# A nanobody interface on the strand and helices of ParE

The surface covered by this nanobody runs from a loop near the target's N-terminus, along a short strand, and across a neighbouring helical face. It mixes hydrophobic and polar side chains, with positive charges along one side. The target is the plasmid stabilization system protein ParE from Burkholderiaceae, and the sequence used may be a single domain of it.

Target sequence: MGQAKLKLLILEEAQEDTKDLCRYILRSFSAETWKQTSAELAVTFGNIRQFPQSGYVPAELSDFGCLNFREALSGRNRAIYGVCDDAIYIHFVTDTRRDLRTLLQKRLLRSRW

Starting nanobody (VHH, 123 residues): QVQLVETGGGLVQAGGSLRLSCAASGSTSNLFGMGWFRQAPGKEREFVATIDTLFDNTYYADSVKGRFTISRDNGKNMVYLQMHSLKPEDTAIYYCAASDELRSFRAEDYDYWGQGTQVTVSS

Backbone model:
């Protein structure tokens, strides 16, 4: 009966991605552009929570058999997320043109020690 | 495990101003929405304003737009509701609330609640 929405957890590194995006947009464009971009991201996170299976596997990850992640588009950006057990984890927020393989490798090299 | 404590309520003349504060403590790292609800005697609790903690986007009920401003202090886990041009119909108990959603306008989507602070606006 009526399924409760899964928890959506924005990982600390993804939160830093949004801060980086904010700084880039304010420097290179405008506060108005940031307001539009952040509003689109908030809608995208809501959509992910409501329909977690609707995202697609990013093409550059599917070629390596990395099917654990999905992407949801948000204007020129995308949120990369995974569903594990009873939660949704936002791993990346990045421009759609950035190579996720490179970002993933950098995150693994920086992972907790 | 999250505690919310409101301050700043009181009695004010119509047209006056008040500033409510909400201090959050405990395990707050996954709270992405913080906001204010109010409840007048004999009425349902209603949405007033919310702010997300990731982007600082703000949202207001139509009845308070232009008169109330929600804001937060990143370093102190504080959320504020600045109220101007208060009317007798703003009289209510004001509750601070917190959610794991960035944007929600329904009380049932908020997991944590303060005890409330009384705001009374006299004509």
């Amino acid at each position: 009966m009526g399924q409760a929405k899964l928890k959506l957890l924005i990982l600390e590194e993804a939160q830093e991605d949004t801060k980086d995006l904010c700084r880039y947009i304010l420097r290179s464009f405008s506060a108005e552009t940031w307001k539009q971009t952040s509003a689109e991201l908030a809608v995208t996170f809501g959509n992910i929570r409501q329909f977690p299976q609707s995202g697609y596997v990013p093409a550059e990850l599917s070629d390596f058999g990395c099917l654990n992640f999905r992407e949801a588009l948000s204007g020129r950006n995308r949120a990369i997320y995974g569903v594990c057990d009873d939660a949704i984890y936002i791993h990346f927020v990045t421009d759609t043109r950035r190579d996720l393989r490179t970002l993933l490798q950098k995150r693994l090299l920086r992972s907790r020690w | 495990q999250v505690q919310l404590v409101e301050t700043g309520g009181g009695l004010v003349q119509a047209g006056g101003s008040l500033r409510l504060s909400c201090a959050a403590s405990g395990s707050t790292s996954n709270l992405f929405g913080m906001g204010w609800f109010r409840q007048a005697p004999g009425k349902e609790r209603e949405f007033v304003a919310t702010i997300d903690t990731l982007f600082d986007n703000t949202y207001y009920a139509d009845s308070v737009k232009g008169r109330f401003t929600i804001s937060r202090d990143n370093g102190k886990n504080m959320v504020y509701l600045q109220m101007h041009s208060l009317k007798p119909e703003d009289t209510a108990i004001y509750y601070c609330a917190a959610s794991d959603e960035l944007r929600s306008f329904r009380a049932e989507d908020y997991d944590y609640w303060g005890q409330g602070t009384q705001v009374t606006v006299s004509s």

Residues are numbered sequentially along each chain, without an antibody numbering scheme. All structures and changes in binding described here are computed predictions, and none has been checked by measurement. Each design adds one mutation to the best design so far, called the reference, and is compared with it. Mutations are always in the nanobody.

## CDR2 on the helical face

The first design carries F55Y. In the starting nanobody, Phe55 of CDR2 nestles among the target's Thr18, Trp34, Ser38, Leu41, Ala42 and Phe45. The mutation is predicted to diminish binding sharply, and the variant cannot be placed on the target with confidence. Tyrosine adds only a hydroxyl, so a plausible inference is that this largely nonpolar pocket has no room or partner for a polar group at the ring's tip.

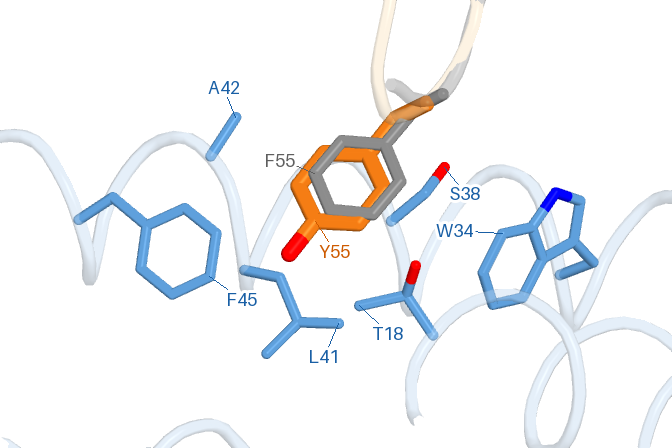
F55Y laid onto the earlier design's pose, with the old side chain in gray, the new one in orange, and target residues including Trp34, Leu41 and Phe45 in blue. Dashes in these pictures mark polar contacts in a single prediction; the text counts only contacts that most of the models share.

N57G removes a nearby CDR2 side chain that only grazes Ser38 and Ala39 of the target. Computed binding goes down. No reliable pose emerges, which leaves the cause uncertain, but Asn57 may offer a useful polar contact or help the loop hold its shape.

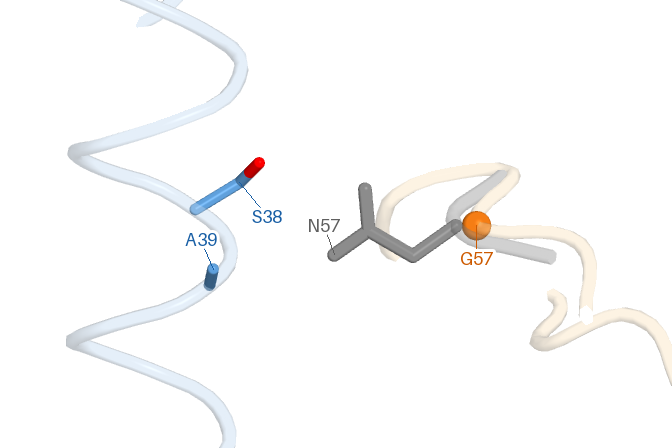
N57G beside the target's Ser38 and Ala39.

## The strand and the adjoining helices

In CDR1, Phe32 rests against the target's Ile10 and Gln15, and F32W enlarges its ring. The modelled interaction gets stronger, so this design becomes the reference. Trp32 touches the same residues, while the nanobody's Asp100 loses contact with target Lys7. The broader indole probably covers this patch at the end of the strand more fully.

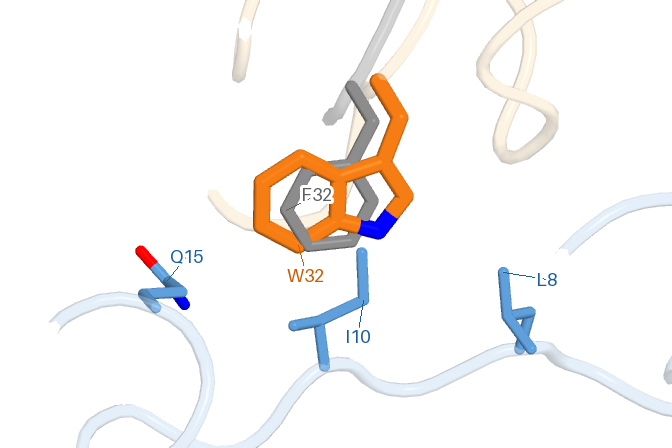
F32W with Leu8, Ile10 and Gln15 of the target.

N57S shortens Asn57, which in the current reference forms a hydrogen bond with the target's Ser38. The design scores below the reference. Serine keeps that bond, and the nanobody's Trp32 gains one to the backbone of target Leu8, so the contacts do not explain the decline.

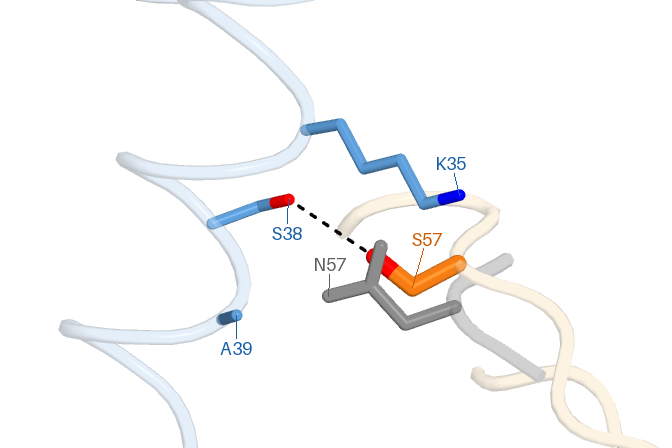
N57S near the target's Lys35, Ser38 and Ala39.

Leu102 in CDR3 lies against Ala42 and Phe45 of the target. L102F is predicted to boost binding and is carried forward alongside F32W. Phe102 retains those helical contacts and also reaches target Leu8, while Trp32 gains a hydrogen bond to the Leu8 backbone. The larger ring seems well suited to spanning the hydrophobic surface between helix and strand.

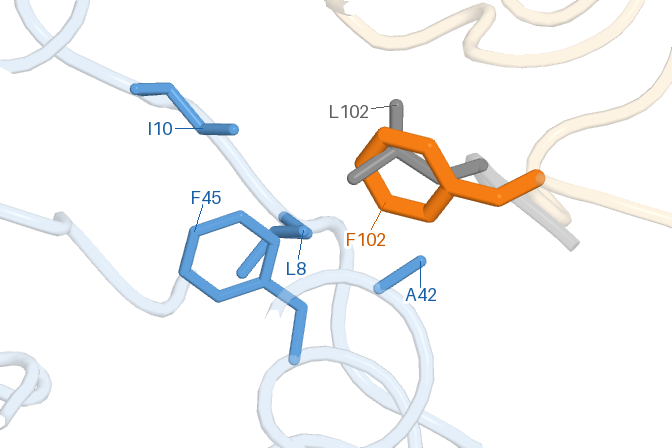
L102F among the target's Leu8, Ile10, Ala42 and Phe45.

## Around the basic edge and the strand

E101D takes one methylene out of CDR3's Glu101, which forms a salt bridge with the target's Lys5. This design ranks lower than the reference. Asp101 still pairs with Lys5, and it also lies against target Arg49 and forms a salt bridge there. The contacts alone give no reason for the drop, although the longer glutamate may reach its partner with less strain.

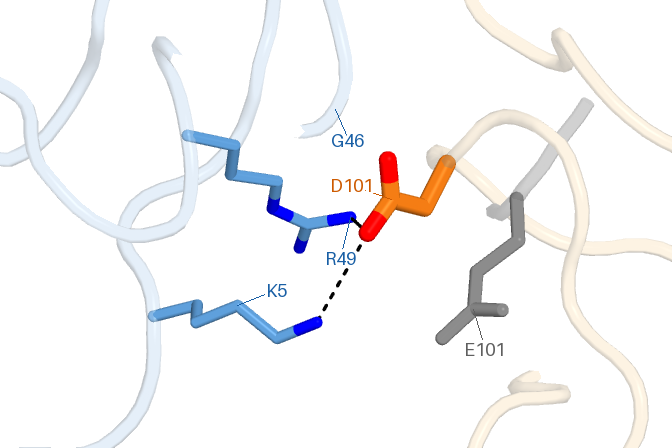
E101D with Lys5, Gly46 and Arg49 of the target.

The next design carries W32N. In the reference, Trp32 covers the target's Leu8, Leu9 and Ile10 and hydrogen-bonds to the Leu8 backbone. Computed binding falls steeply. Asn32 preserves the hydrogen bond but gives up the packing, and new contacts from the nanobody's Leu54 and Phe102 to Ile10 do not make up for it. This suggests that much of tryptophan's value lies in its ring surface.

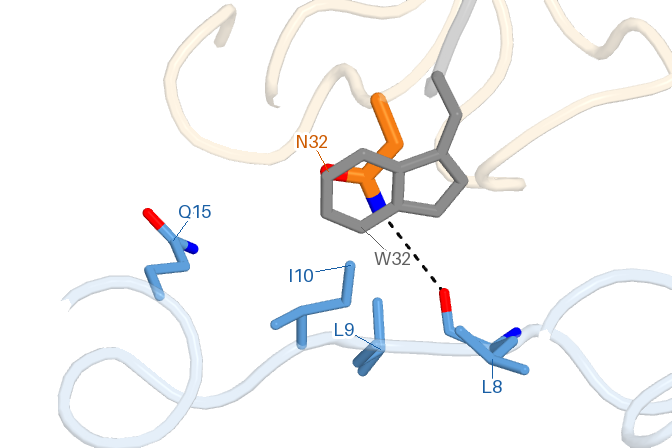
W32N beside the target's Leu8, Leu9, Ile10 and Gln15.

## CDR2 beside Gln15

Leu54 of CDR2 leans on the target's Gln15, and L54I swaps it for its isomer. The modelled interaction gets weaker, even though Ile54 still meets Gln15. Isoleucine branches closer to the backbone, which may suit the loop less well, but the contacts show no clear cause.

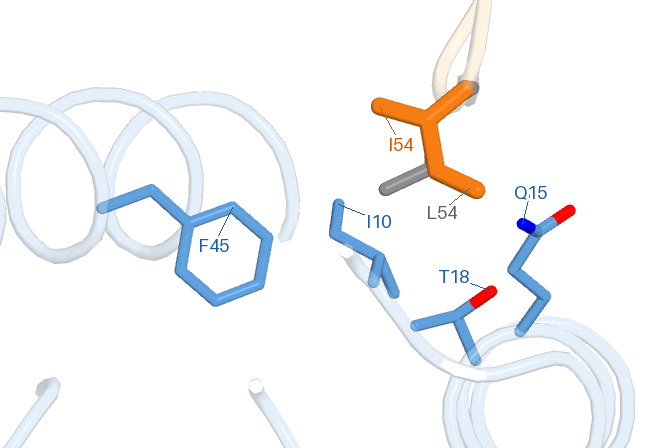
L54I with Ile10, Gln15, Thr18 and Phe45 of the target.

## The strand and its flanking charges

S29Y puts an aromatic ring on CDR1 where Ser29 just brushes the target's Leu9. The design scores about level with the reference, which stays in place. Tyr29 does settle against Leu9, but this peripheral contact apparently adds little overall.

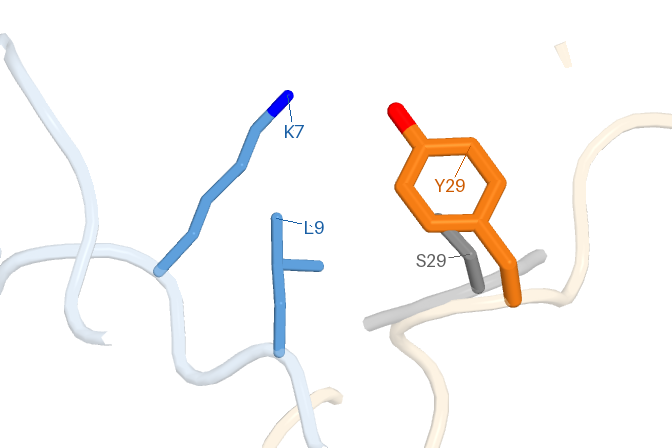
S29Y next to the target's Lys7 and Leu9.

E101Q keeps the length of Glu101 while removing the charge that pairs it with target Lys5. The mutation is predicted to diminish binding. Gln101 makes only glancing contact with Lys5 and Arg49. Elsewhere in CDR3, Phe102 trades target Leu8 for Ile10, and Arg103 meets target Ala42. The missing salt bridge is a likely cause, though the aspartate result shows that charge alone is not enough.

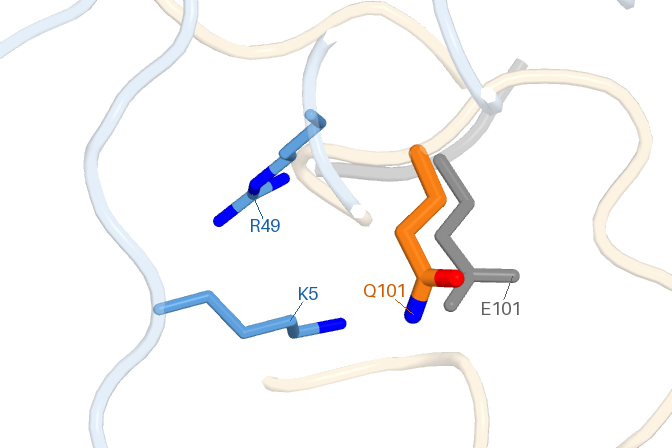
E101Q with the target's Lys5 and Arg49.

With W32M, a flexible hydrophobic chain replaces the indole that lies over target Leu8, Leu9 and Ile10 and bonds to the Leu8 backbone. This design ranks far lower, and its position on the target is too uncertain to assign contacts. Methionine has neither a flat ring nor a side-chain hydrogen-bond donor, so hydrophobicity by itself appears insufficient here.

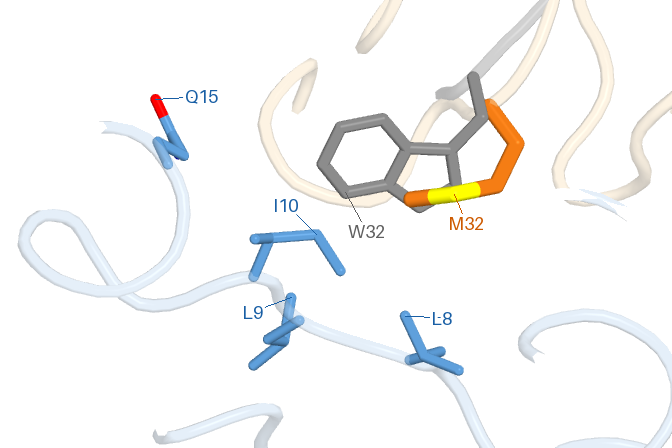
W32M beside Leu8, Leu9, Ile10 and Gln15 of the target.

Asn30 in CDR1 sits against the target's Lys7 in the current reference. With N30Y, computed binding goes up, and the design becomes the reference, keeping F32W and L102F. Tyr30 has the same partner. An aromatic ring can lie along a lysine's hydrocarbon chain and interact favourably with its charge, which may explain the gain.

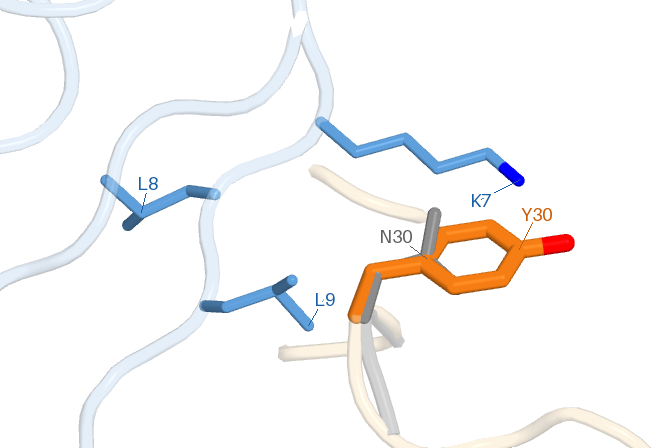
N30Y with the target's Lys7, Leu8 and Leu9.

## From Gln15 across to Lys5 and Arg49

L54I is now tested with Tyr30 present, where Leu54 still contacts target Gln15. It scores below the reference here too. Ile54 keeps that contact, and the nanobody's Trp32 and Phe102 pick up target Leu9 and Ile10, respectively. The contacts again leave the result unexplained, but the repetition supports a preference for leucine's shape.

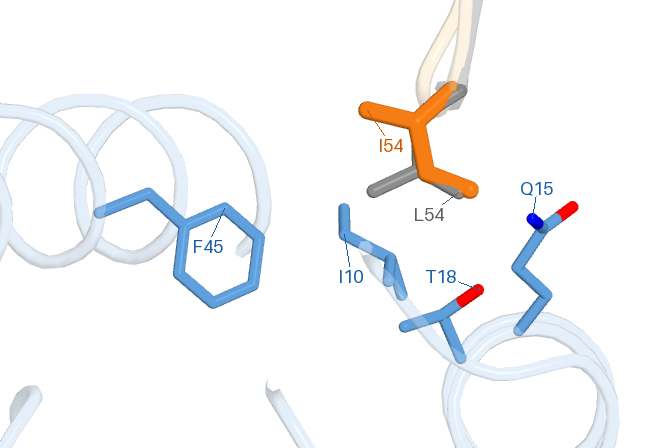
L54I among the target's Ile10, Gln15, Thr18 and Phe45.

E101D is also applied to this reference, in which Glu101 forms salt bridges with both Lys5 and Arg49 of the target. The modelled interaction weakens. Asp101 keeps both partners, but neighbouring Phe102 loses touch with target Leu8. The shorter acid may require a small shift in CDR3, although that lost contact does not appear in the earlier aspartate design.

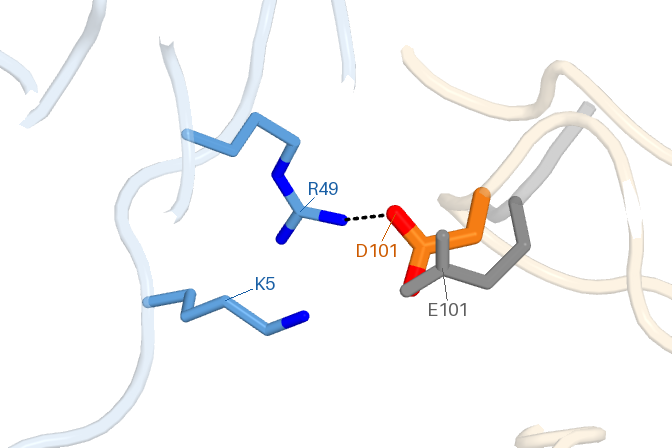
E101D with the target's Lys5 and Arg49.

## CDR1 along the strand

In the Tyr30 background, W32N removes an indole that touches target Leu8 and Ile10 and hydrogen-bonds to the Leu8 backbone. The predicted loss of binding is large. As before, Asn32 holds the hydrogen bond without the packing. The nanobody's Tyr30 gains contact with Leu9, and its Leu54 with Ile10 and Phe45, but these seem a poor substitute for a ring over the strand.

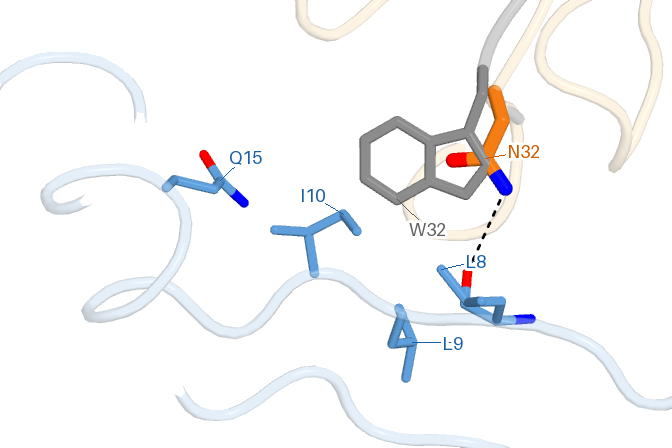
W32N with the target's Leu8, Leu9, Ile10 and Gln15.

W32Y offers a smaller aromatic in place of the same indole, with its Leu8 and Ile10 contacts. The design ranks lower than the reference, by less than the asparagine design does. Tyr32 lies against both residues and hydrogen-bonds to the backbone of each, while Phe102 loses its Leu8 contact. Ring size and fit probably matter more here than additional hydrogen bonding.

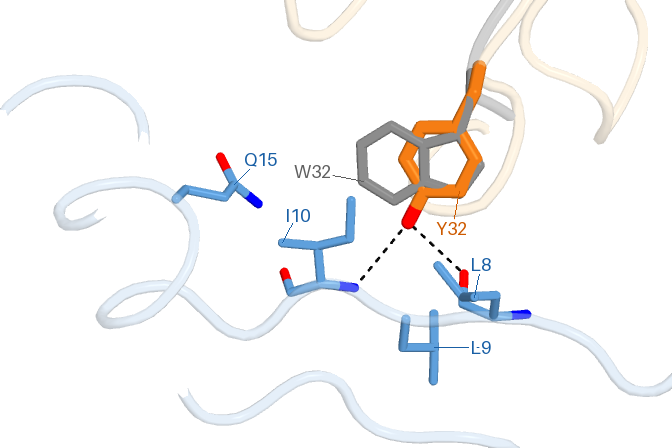
W32Y beside Leu8, Leu9, Ile10 and Gln15 of the target.

Y30R exchanges the ring resting on target Lys7 for a long, basic side chain. Computed binding goes down markedly. Arg30 touches target Leu9 but brings its positive charge close to that of Lys7. In CDR3, Phe102 gains contact with Ile10, and Asp100 no longer packs against Arg49. Charge repulsion, together with the loss of the ring, is the likely reason.

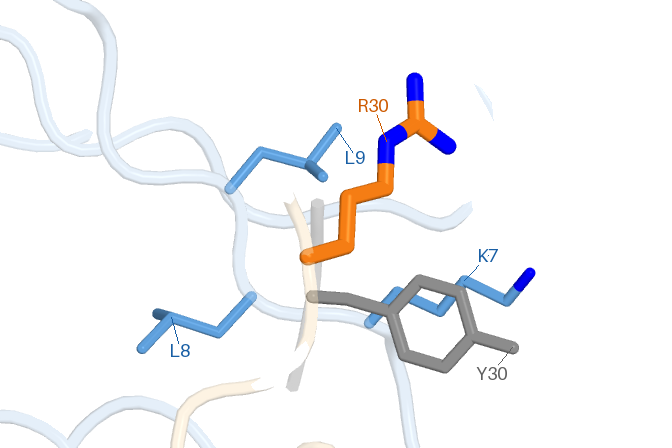
Y30R with the target's Lys7, Leu8 and Leu9.

## The helical pocket

F55K introduces a charge where Phe55 is surrounded by the target's Thr18, Trp34, Ser38, Leu41, Ala42 and Phe45. The design scores far below the reference and yields no dependable model of the complex. Burying a charge in such a nonpolar site is probably costly, and lysine lacks the shape of the ring. Like the tyrosine result, this points to a pocket that tolerates polar groups poorly.

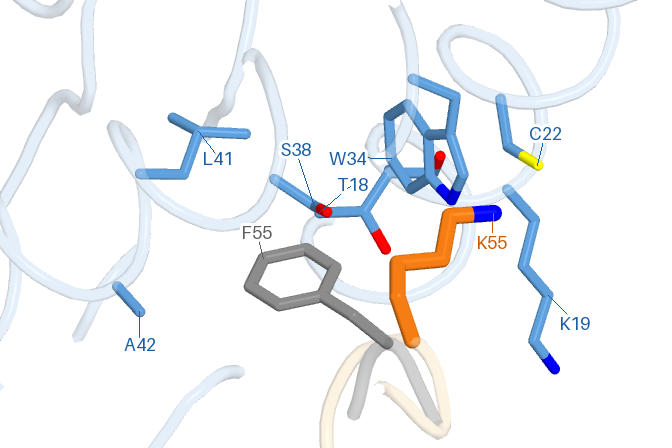
F55K laid onto the earlier design's pose, with target residues including Thr18, Lys19, Trp34 and Leu41.

## The whole interface

The best design overall combines N30Y, F32W and L102F. It is predicted to bind much more strongly than the starting nanobody, and its modelled interface carries moderate confidence.

Final sequence: QVQLVETGGGLVQAGGSLRLSCAASGSTSYLWGMGWFRQAPGKEREFVATIDTLFDNTYYADSVKGRFTISRDNGKNMVYLQMHSLKPEDTAIYYCAASDEFRSFRAEDYDYWGQGTQVTVSS

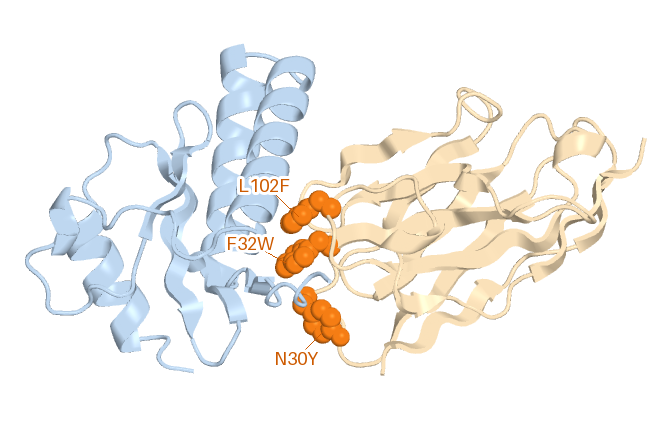
The final complex, with the target in pale blue, the nanobody in pale orange, and side chains that differ from the start as orange spheres.

The predictions favor a binder that lays aromatic rings across ParE's hydrophobic surface. Phe55 fills the helical pocket around the target's Trp34, Leu41 and Phe45. Trp32 covers Leu8 and Ile10 while bonding to the strand backbone, and Phe102 links Leu8 with Ala42 and Phe45. At the edge, Tyr30 suits the target's Lys7, whereas a tyrosine at binder position 29 brings no clear benefit.

Around these rings, the predictions favor acids facing the target's basic residues. Glu101 pairs with Lys5 and Arg49, and both its charge and its length appear to matter. Asp100 also pairs with Arg49, though it is not varied in these designs. In CDR2, leucine is preferred to isoleucine at position 54, against Gln15, and asparagine to serine or glycine at position 57, beside Ser38.

The changes to avoid, judging by the largest predicted losses, are a hydroxyl or charge at binder position 55, a non-aromatic side chain at position 32, and a positive charge at position 30 next to the target's Lys7.